# Fitting an antibody to a FeoA-like domain

How does an antibody grip a surface where exposed backbone and a small hydrophobic patch lie among charged side chains? Polar groups that lose water need new partners, while the patch needs a close-fitting cover. This is the problem posed by the ferrous iron transporter FeoA-like domain-containing protein from Eubacteriales.

Target: MNPSSLNSLRVGQSARVSHIEAEPAMRRRLLDIGLIPGTRVTCTAVSPAGDPAAYLIRGAVIALRGRDAGGVYLGDALWD

Starting antibody Fv: VH: QVQLVQSGAEVKKPGASVKVSCKASGYTFTDRNINWMRQAPGQGLEWMGWINPDVAYKTYADKFQGRVTFTLDTSISTAYMELSRLRSDDTAVYYCARFGSGYSSGNALDIWGQGTLVTVSS VL: DVVMTQSPLSLPVTLGQPASISCRSSQSFLGNPRNSSLHWYLQKPGQSPQLLIYEISNRFSGVPDRFSGSGSGTDFTLKISRVEAEDVGVYYCMQNLQSPSTFGQGTKLEIK

Structure prediction before any mutation:
């Protein structure tokens, strides 16, 4: 199945951000790190415990917990 | 059709460097990360790392850190792997392969190049 | 690093008979969908590897339905219901859950 949010993106896969659904403070933080519509994101690693995961965003690697990444929705345009 | 086509076989002396190319066609080159693997004669597969073609972010396996370099020429949809300070135990077939996307292959390696034999002999 | 251990390493099979290949990981794959990053490849003689099964149990496009994958936790299995001559080669499992990506040692399937 296509991952619908960032917390389902597999290691090594890339997708584009569609939109964010999060509380206002968290939404602002996610936008500030560059997760705006159209931005390409890649999952680079998942910790051994399964959370958090690391994401390549505009050339920087940022760790996000699954609960925070789950509010970042992915667009369908990059899926084949 | 989606393809990864690699450069031809190479024969090198110990201490030299080799640069293997991997040209992509049939898809948008910057959409999929490119892995590099090798396979010594009669042996299994060994992962060397991958490169993100969008921003040139690289991950190298620890074993190759300091000797391997991944580069790109996005204008011709080509990835490169360069291995320096070659030794006889670097003799192997070198492969590029792309990560899958969506539900068509997950994060498996869905398309592989044909392989490039690099022979290191004195 | 996650170590992937295959058994058997050599698998002679009579044409038309079933075959089963085991792959065990040194770390558990939890039931999380992201943790399903276990894949199977076939390398036919003289060829590059080709994807057979992705995410434990999904057949890649063009793979015959006699191939199936299953497993969870640390134990994964590739099954061939009826071996054909074209199935000869070396089978690899691979984990892509954690860096570095790692492969099993390979299982060489041969016709008796």
């Amino acid at each position: 199945m296509n991952p619908s949010s960032l917390n389902s993106l597999r290691v090594g896969q890339s997708a584009r951000v569609s939109h964010i659904e999060a509380e206002p403070a968290m939404r602002r933080r996610l936008l500030d790190i560059g997760l705006i519509p159209g931005t390409r994101v890649t999952c680079t690693a998942v910790s051994p415990a399964g959370d958090p995961a690391a994401y390549l965003i505009r050339g920087a690697v940022i760790a996000l917990r699954g609960r925070d990444a789950g509010g970042v929705y992915l667009g369908d345009a990059l899926w084949d | 059709q989606v393809q990864l086509v690699q450069s031809g076989a190479e024969v090198k002396k110990p201490g030299a460097s080799v640069k293997v190319s991997c040209k992509a066609s049939g898809y948008t080159f910057t959409d999929r990360n490119i892995n590099w693997m090798r396979q010594a004669p009669g042996q299994g597969l060994e992962w060397m790392g991958w490169i993100n073609p969008d921003v040139a972010y690289k991950t190298y396996a620890d074993k190759f850190q300091g000797r391997v370099t991944f580069t790109l020429d996005t204008s011709i949809s080509t990835a490169y792997m360069e291995l320096s300070r070659l030794r006889s135990d670097d003799t192997a077939v070198y492969y590029c392969a792309r990560f899958g996307s969506g539900y068509s292959s997950g994060n498996a390696l869905d398309i592989w190049g044909q392989g490039t034999l690099v022979t290191v002999s004195s | 690093d996650v170590v992937m251990t295959q058994s058997p390493l050599s698998l002679p099979v009579t044409l038309g008979q079933p075959a089963s290949i085991s792959c065990r990981s040194s770390q558990s794959f939890l039931g999380n969908p992201r943790n399903s990053s276990l894949h199977w490849y076939l390398q036919k003689p003289g060829q590059s590897p080709q994807l057979l099964i992705y995410e434990i149990s999904n057949r890649f496009s063009g793979v015959p339905d006699r191939f199936s994958g299953s497993g969870s936790g640390t134990d994964f299995t590739l099954k061939i219901s009826r071996v054909e001559a074209e199935d000869v080669g070396v089978y690899y499992c691979m984990q892509n859950l954690q860096s570095p990506s790692t492969f099993g040692q390979g299982t060489k399937l041969e016709i008796k």

However plausible, all structures and binding effects here are computed, not measured. H: and L: mark the antibody's heavy and light chains, target residues have no prefix, and numbering is sequential along each chain. Each variant is made from and compared with the baseline, the best design so far. Its swaps are dropped unless stated otherwise.

## H:p.Asp31Ser/L:p.Glu55Ser/L:p.Asn96Thr

What happens when hydroxyl side chains replace two acids and an amide?

Prediction: Binding is expected to weaken greatly. In the baseline, H:Asp31 and L:Glu55 form salt bridges with Arg40 and Arg10 respectively, while L:Asn96 grazes Val11. No reliable pose emerges, plausibly because serine cannot balance those charges.

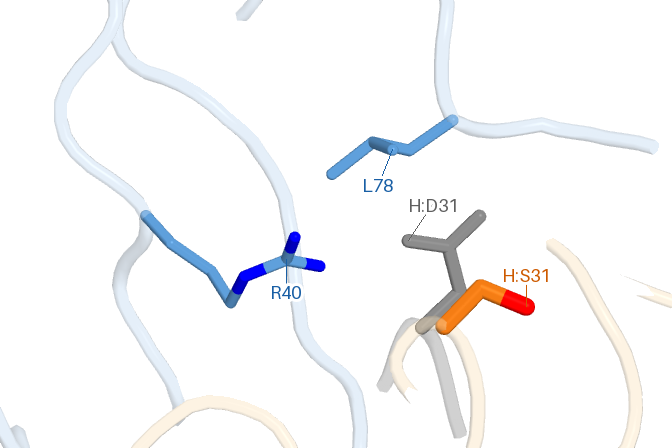
H:p.Asp31Ser near Arg40 and Leu78, with the old side chain gray, the new one orange and target residues blue. Throughout, dashed lines are the polar contacts of just the one model drawn; the text goes by what most predictions agree on, which may be fewer bonds.

## H:p.Gly102Gln/L:p.Gln98Thr

What about enlarging one peripheral residue and shortening another?

Prediction: The pair is predicted to be harmless, without benefit. H:Gly102 only brushes the target, and its replacement rests against Pro3. L:Thr98, like the glutamine before it, skims Val46 and Ser47. New hydrogen bonds elsewhere, to Gln13 and Arg10, bring no evident advantage.

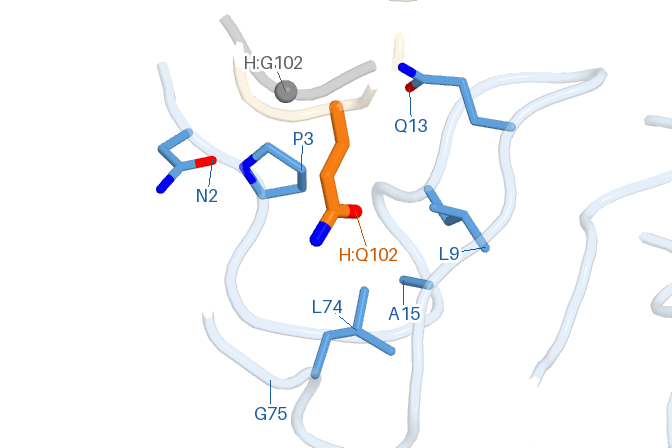
H:p.Gly102Gln with Asn2, Pro3 and Gln13.

## H:p.Phe99Arg/L:p.Arg34Tyr

Suppose a ring becomes a cation, and a cation a ring?

Prediction: This is predicted to be severely damaging. H:Phe99 covers Gly12, and L:Arg34 hydrogen-bonds to Tyr55 and the backbone of Leu6, Asn7 and Leu9. The variant cannot be placed confidently. Tyrosine probably cannot reproduce arginine's fan of hydrogen-bond donors.

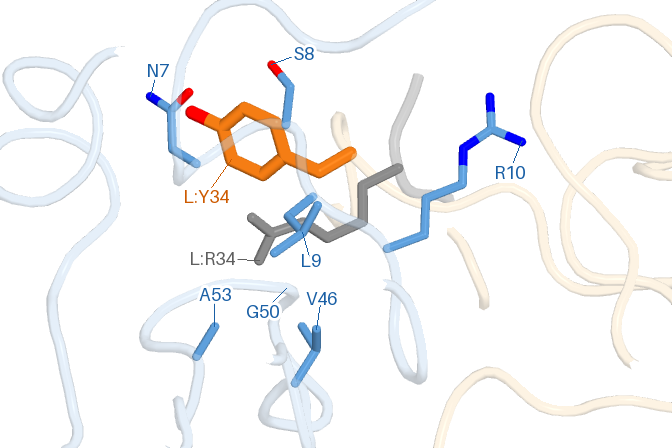
L:p.Arg34Tyr with Asn7, Leu9 and Val46.

## H:p.Tyr57Phe/H:p.Tyr103Glu/L:p.Ser37Ile

What follows from giving up hydroxyls and adding an acid?

Prediction: Modelled binding weakens. H:Phe57 keeps tyrosine's packing on Thr44, Leu56 and Val61, while H:Glu103 trades packing on Asn2 for a salt bridge with Arg10. L:Ile37 loses a faint Arg10 contact, and H:Asn33 its Ser14 bond. An added salt bridge guarantees nothing.

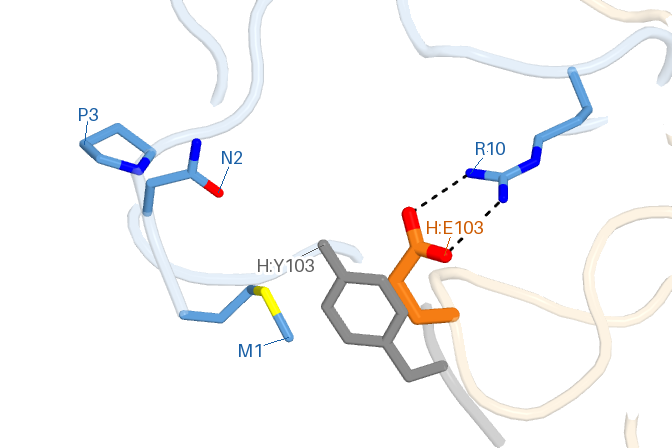
H:p.Tyr103Glu with Asn2 and Arg10.

## H:p.Ser101Asn/L:p.Asn32Gly/L:p.Leu97Pro

How does a CDR-H3 amide fare alongside light-chain glycine and proline?

Prediction: The set is predicted to be helpful and becomes the baseline. H:Ser101 lies against Trp79. Asparagine keeps that contact, reaches Gln13 and hydrogen-bonds to the Ser14 backbone. The light-chain swaps add no contacts, though they might contribute through loop shape.

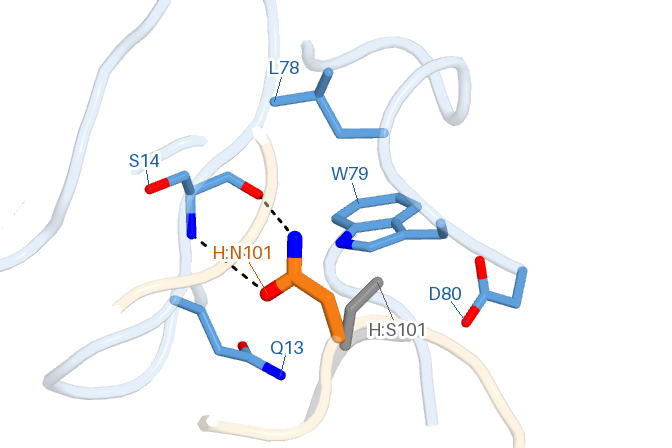
H:p.Ser101Asn with Gln13, Ser14 and Trp79.

## H:p.Tyr103Asp/L:p.Pro33His/L:p.Ser99Leu

What if three loops receive an acid, an imidazole and a hydrocarbon?

Prediction: Computed binding is far weaker. H:Asp103 exchanges Asn2 packing for a Met1 backbone bond, L:His33 bonds to Ser8 instead of Arg10, and L:Leu99 newly grazes Thr44 and Ala45. The antibody shifts, and H:Thr30 and H:Asp31 lose their bonds to Arg40, perhaps the decisive cost.

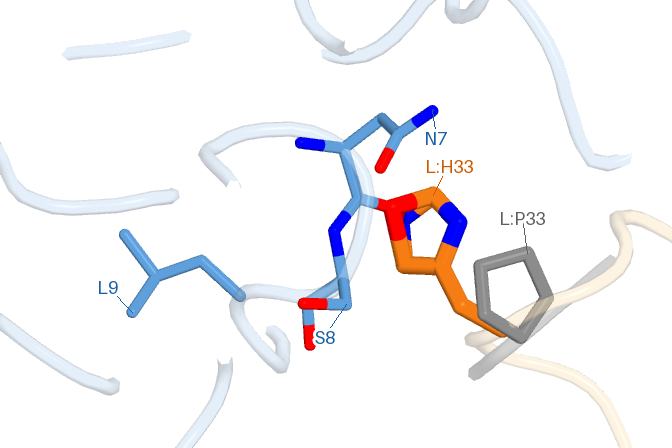
L:p.Pro33His with Asn7, Ser8 and Leu9.

## H:p.Asp54Glu/H:p.Tyr57Ile/L:p.Ser37Tyr

What happens when shapes change but charges stay?

Prediction: The swaps are predicted to be very harmful. Baseline H:Asp54 pairs with Arg40, H:Tyr57 covers the Leu56 patch, and L:Ser37 brushes Arg10. With no dependable pose for the variant, poor fit is only a guess.

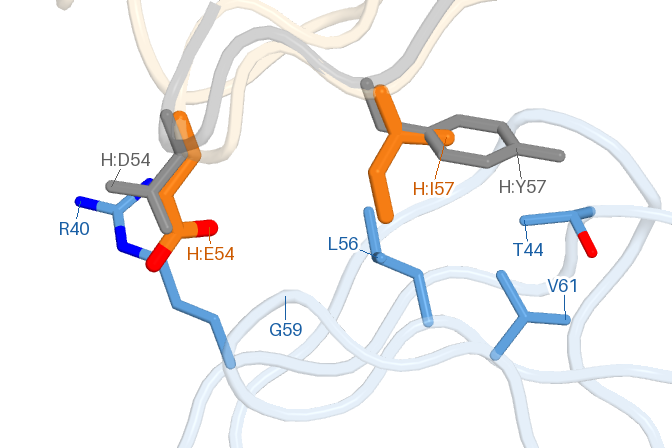
H:p.Asp54Glu/H:p.Tyr57Ile with Arg40, Thr44, Leu56 and Val61.

## H:p.Tyr103Asp/L:p.Ser101Met

How does this aspartate behave with a different companion?

Prediction: The pair is predicted to strengthen binding and is carried forward. Where tyrosine simply leans on Asn2, H:Asp103 nestles against Met1 and Asn2 and hydrogen-bonds to their backbone, whose NH groups suit a carboxylate. L:Met101, like serine, makes no lasting contact, but an indirect contribution remains possible.

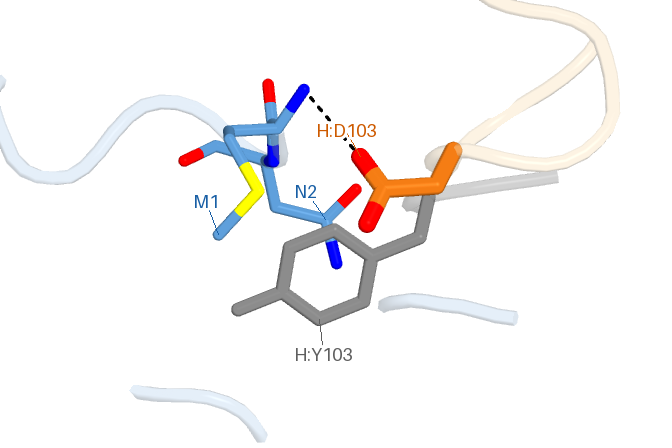
H:p.Tyr103Asp with Met1 and Asn2.

## H:p.Asn52Asp/H:p.Asn101Ser/H:p.Asp103Tyr

Suppose CDR-H3 reverts while CDR-H2 gains an acid?

Prediction: A large loss of affinity is expected. H:Asp52 keeps the Thr42 bond and pairs with Arg40, but H:Asp31 loses its own bridge there. H:Ser101 gives up backbone bonds to Ser14, Leu78 and Asp80, and H:Tyr103 releases Met1. Those losses probably dominate.

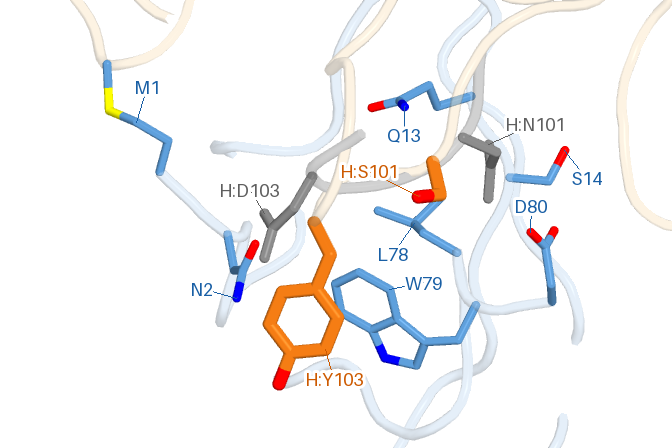
H:p.Asn101Ser/H:p.Asp103Tyr with Met1, Asn2, Ser14 and Trp79.

## H:p.Thr30Tyr/H:p.Tyr57Asn/H:p.Gly102Leu

What does redistributing bulk across the heavy-chain loops do?

Prediction: It is predicted to be harmful. H:Tyr30 loses the backbone bond to Arg40, and H:Asn57 retains only Leu56 from tyrosine's patch. H:Leu102, like glycine, makes merely glancing contacts, apparently too little to compensate.

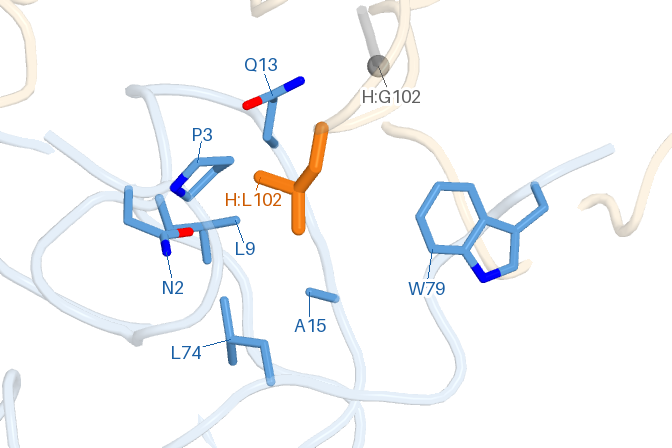
H:p.Gly102Leu with Pro3, Leu9, Ala15 and Leu74.

## H:p.Tyr57Ile/H:p.Asn101His/H:p.Asp103Leu

How do two branched hydrocarbons and a histidine fare?

Prediction: Binding is modelled as much weaker. No trustworthy pose results. The swaps remove the ring over Leu56 and the short polar groups bonding to backbone at Ser14, Leu78, Met1 and Asn2. Leucine's side chain cannot form such bonds.

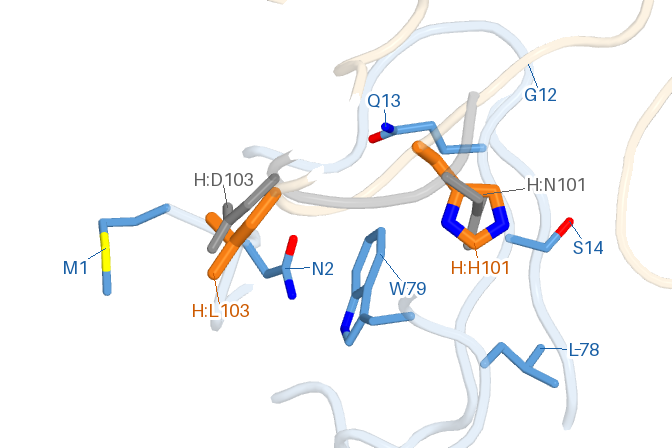
H:p.Asn101His/H:p.Asp103Leu with Met1, Asn2, Ser14 and Leu78.

## H:p.Tyr57Asp/H:p.Phe99Pro/L:p.Ser99Tyr

What if the heavy chain gives up two aromatics and the light chain gains one?

Prediction: The change is predicted to be highly damaging. Baseline H:Tyr57 covers Leu56, H:Phe99 covers Gly12, and L:Ser99 now bonds to the Val46 backbone. The variant's placement is uncertain, though a charge would suit the hydrophobic patch poorly.

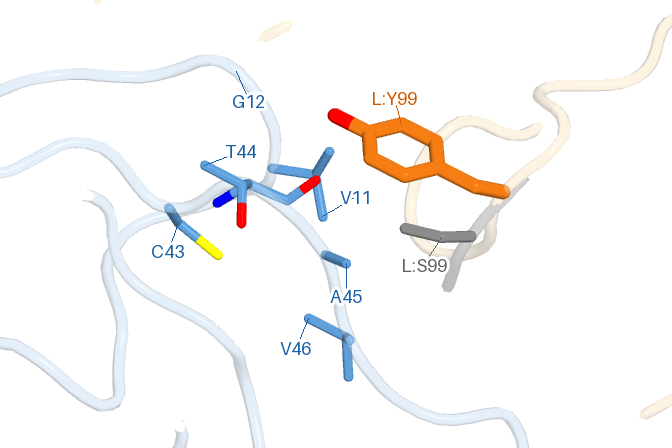
L:p.Ser99Tyr with Thr44, Ala45 and Val46.

## H:p.Phe99Val/H:p.Asn101Ser/L:p.Gln98Asn

What comes of making three side chains smaller?

Prediction: Expected affinity falls steeply. H:Val99 misses Gly12, H:Ser101 drops asparagine's backbone network, and L:Asn98 only brushes Pro48, to which glutamine hydrogen-bonds. Similar polarity seems no substitute for reach.

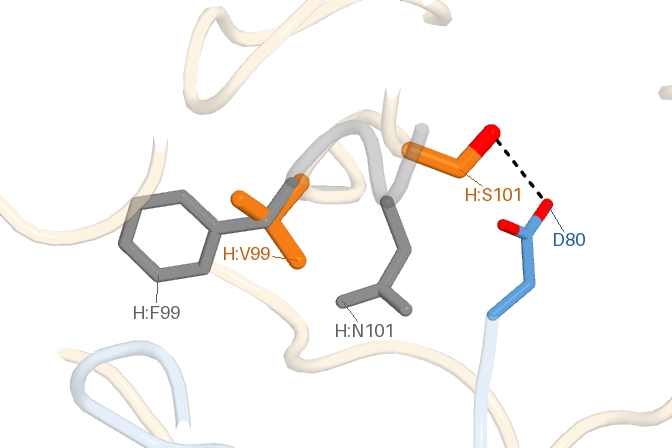
H:p.Asn101Ser/H:p.Phe99Val with Asp80.

## L:p.Pro33His/L:p.Asn35Gly/L:p.Ser36Pro

Suppose CDR-L1 relocates its proline and gains histidine and glycine?

Prediction: This is predicted to be advantageous, and all three swaps join the baseline. L:His33 rests against Asn7, whereas proline meets Ser8. Neither L:Gly35 nor L:Pro36 holds a target contact, but L:Gln98 gains a bond to the Ser47 backbone. The contacts explain little, so loop shape may matter.

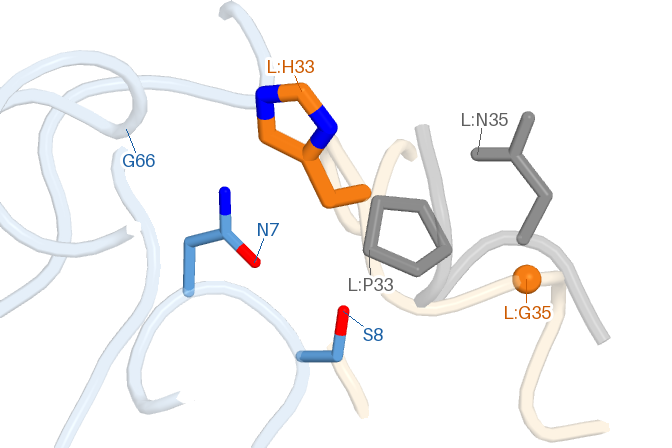
L:p.Pro33His/L:p.Asn35Gly with Asn7, Ser8 and Gly66.

## H:p.Arg32Ile/H:p.Tyr57Leu/H:p.Asn101Gln

What about a longer amide with two aliphatic replacements?

Prediction: The combination is predicted to weaken binding sharply. H:Ile32 loses the Asp80 salt bridge, H:Leu57 covers only Leu56, and H:Gln101 forfeits the backbone bonds. An extra methylene may misplace the amide.

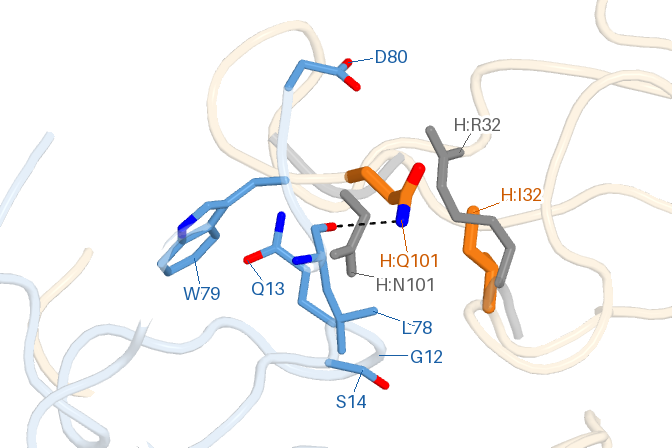
H:p.Asn101Gln/H:p.Arg32Ile with Gln13, Ser14 and Asp80.

## H:p.Phe99Gly/H:p.Asn101Asp/L:p.Glu55Ser

What if a ring goes and a negative charge changes chains?

Prediction: The modelled effect is very harmful. The Gly12 packing, the backbone network and the Arg10 salt bridge all disappear. Aspartate matches asparagine's size but lacks its donor group, and it may repel Asp80.

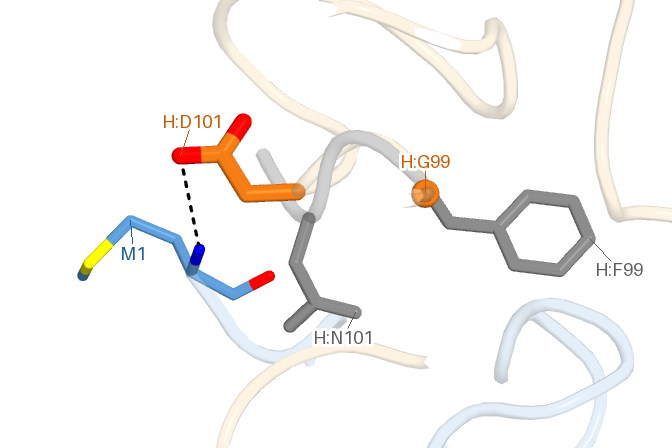
H:p.Asn101Asp/H:p.Phe99Gly with Met1.

## H:p.Tyr57Leu/H:p.Asn101Ser/L:p.Gln98Asn

How does trimming side chains in three separate loops play out?

Prediction: Far weaker binding is computed. The baseline residues engage the Leu56 patch, the backbone at Ser14, Leu78 and Asp80, and that of Ser47. No convincing pose emerges, so lost reach remains an inference.

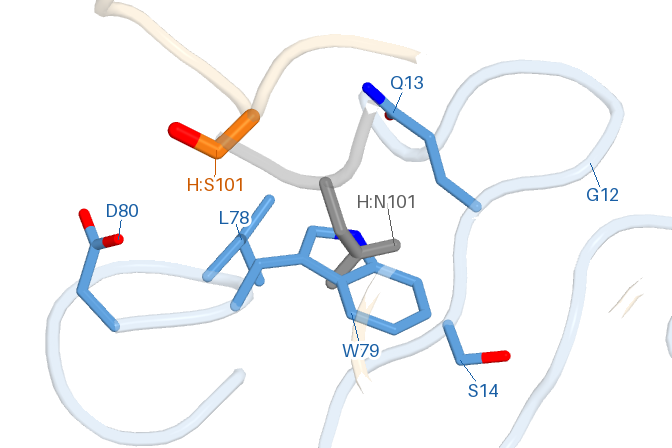
H:p.Asn101Ser with Ser14, Leu78 and Asp80.

## H:p.Asp103Tyr/L:p.Gly32Asn/L:p.Pro97Leu

What happens when three starting residues return?

Prediction: The reversion is predicted to be strongly damaging. H:Tyr103 still meets Met1 and Asn2 but loses the hydrogen bond, and L:Asn32 lacks glycine's backbone bond with Gly50. L:Leu97, like proline, skims Val11 and Val46. Since H:Asn101 remains, the earlier gains appear to depend on more than that residue.

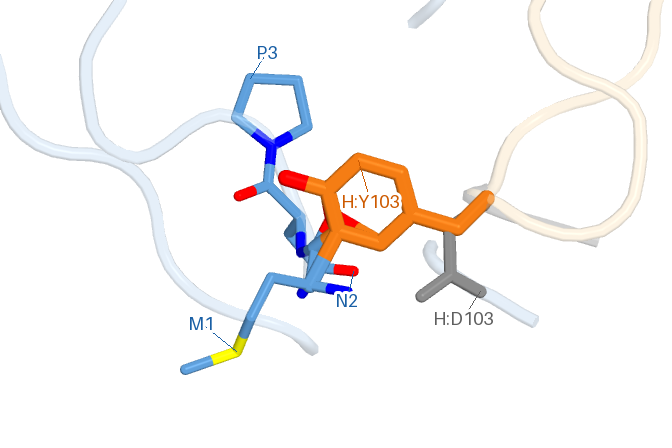
H:p.Asp103Tyr with Met1, Asn2 and Pro3.

## What does this target want?

The best design combines H:p.Ser101Asn/H:p.Tyr103Asp with L:p.Asn32Gly/L:p.Pro33His/L:p.Asn35Gly/L:p.Ser36Pro/L:p.Leu97Pro/L:p.Ser101Met. Its interface is confidently modelled, and it is predicted to bind far better than the start.

Final sequence: VH: QVQLVQSGAEVKKPGASVKVSCKASGYTFTDRNINWMRQAPGQGLEWMGWINPDVAYKTYADKFQGRVTFTLDTSISTAYMELSRLRSDDTAVYYCARFGNGDSSGNALDIWGQGTLVTVSS VL: DVVMTQSPLSLPVTLGQPASISCRSSQSFLGGHRGPSLHWYLQKPGQSPQLLIYEISNRFSGVPDRFSGSGSGTDFTLKISRVEAEDVGVYYCMQNPQSPMTFGQGTKLEIK

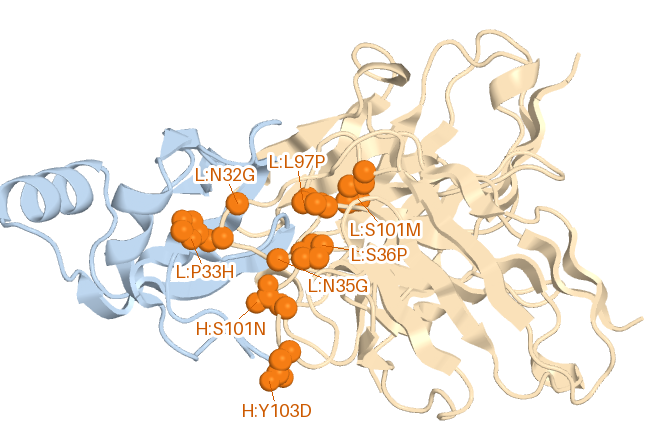
The final complex, with the target pale blue, the antibody pale orange and changed side chains as orange spheres.

The predictions favor short polar residues facing exposed backbone: H:Asn101 between Ser14 and the target's C-terminal tail, and H:Asp103 at its N-terminus. They favor keeping complementary charges, with H:Asp31 and H:Asp54 at Arg40, L:Glu55 at Arg10 and H:Arg32 at Asp80. They also favor aromatic cover from H:Tyr57 over Thr44, Leu56 and Val61, and from H:Phe99 over Gly12. In CDR-L1, the preferred loop offers L:Arg34 to the Asn7 and Leu9 backbone and brings L:Gly32 up to Gly50.

The same predictions argue against neutralizing those charges, shrinking the rings, resizing or charging H:Asn101, or gaining a salt bridge at the expense of established contacts. Because the swaps always come in groups, each single-residue preference remains an inference.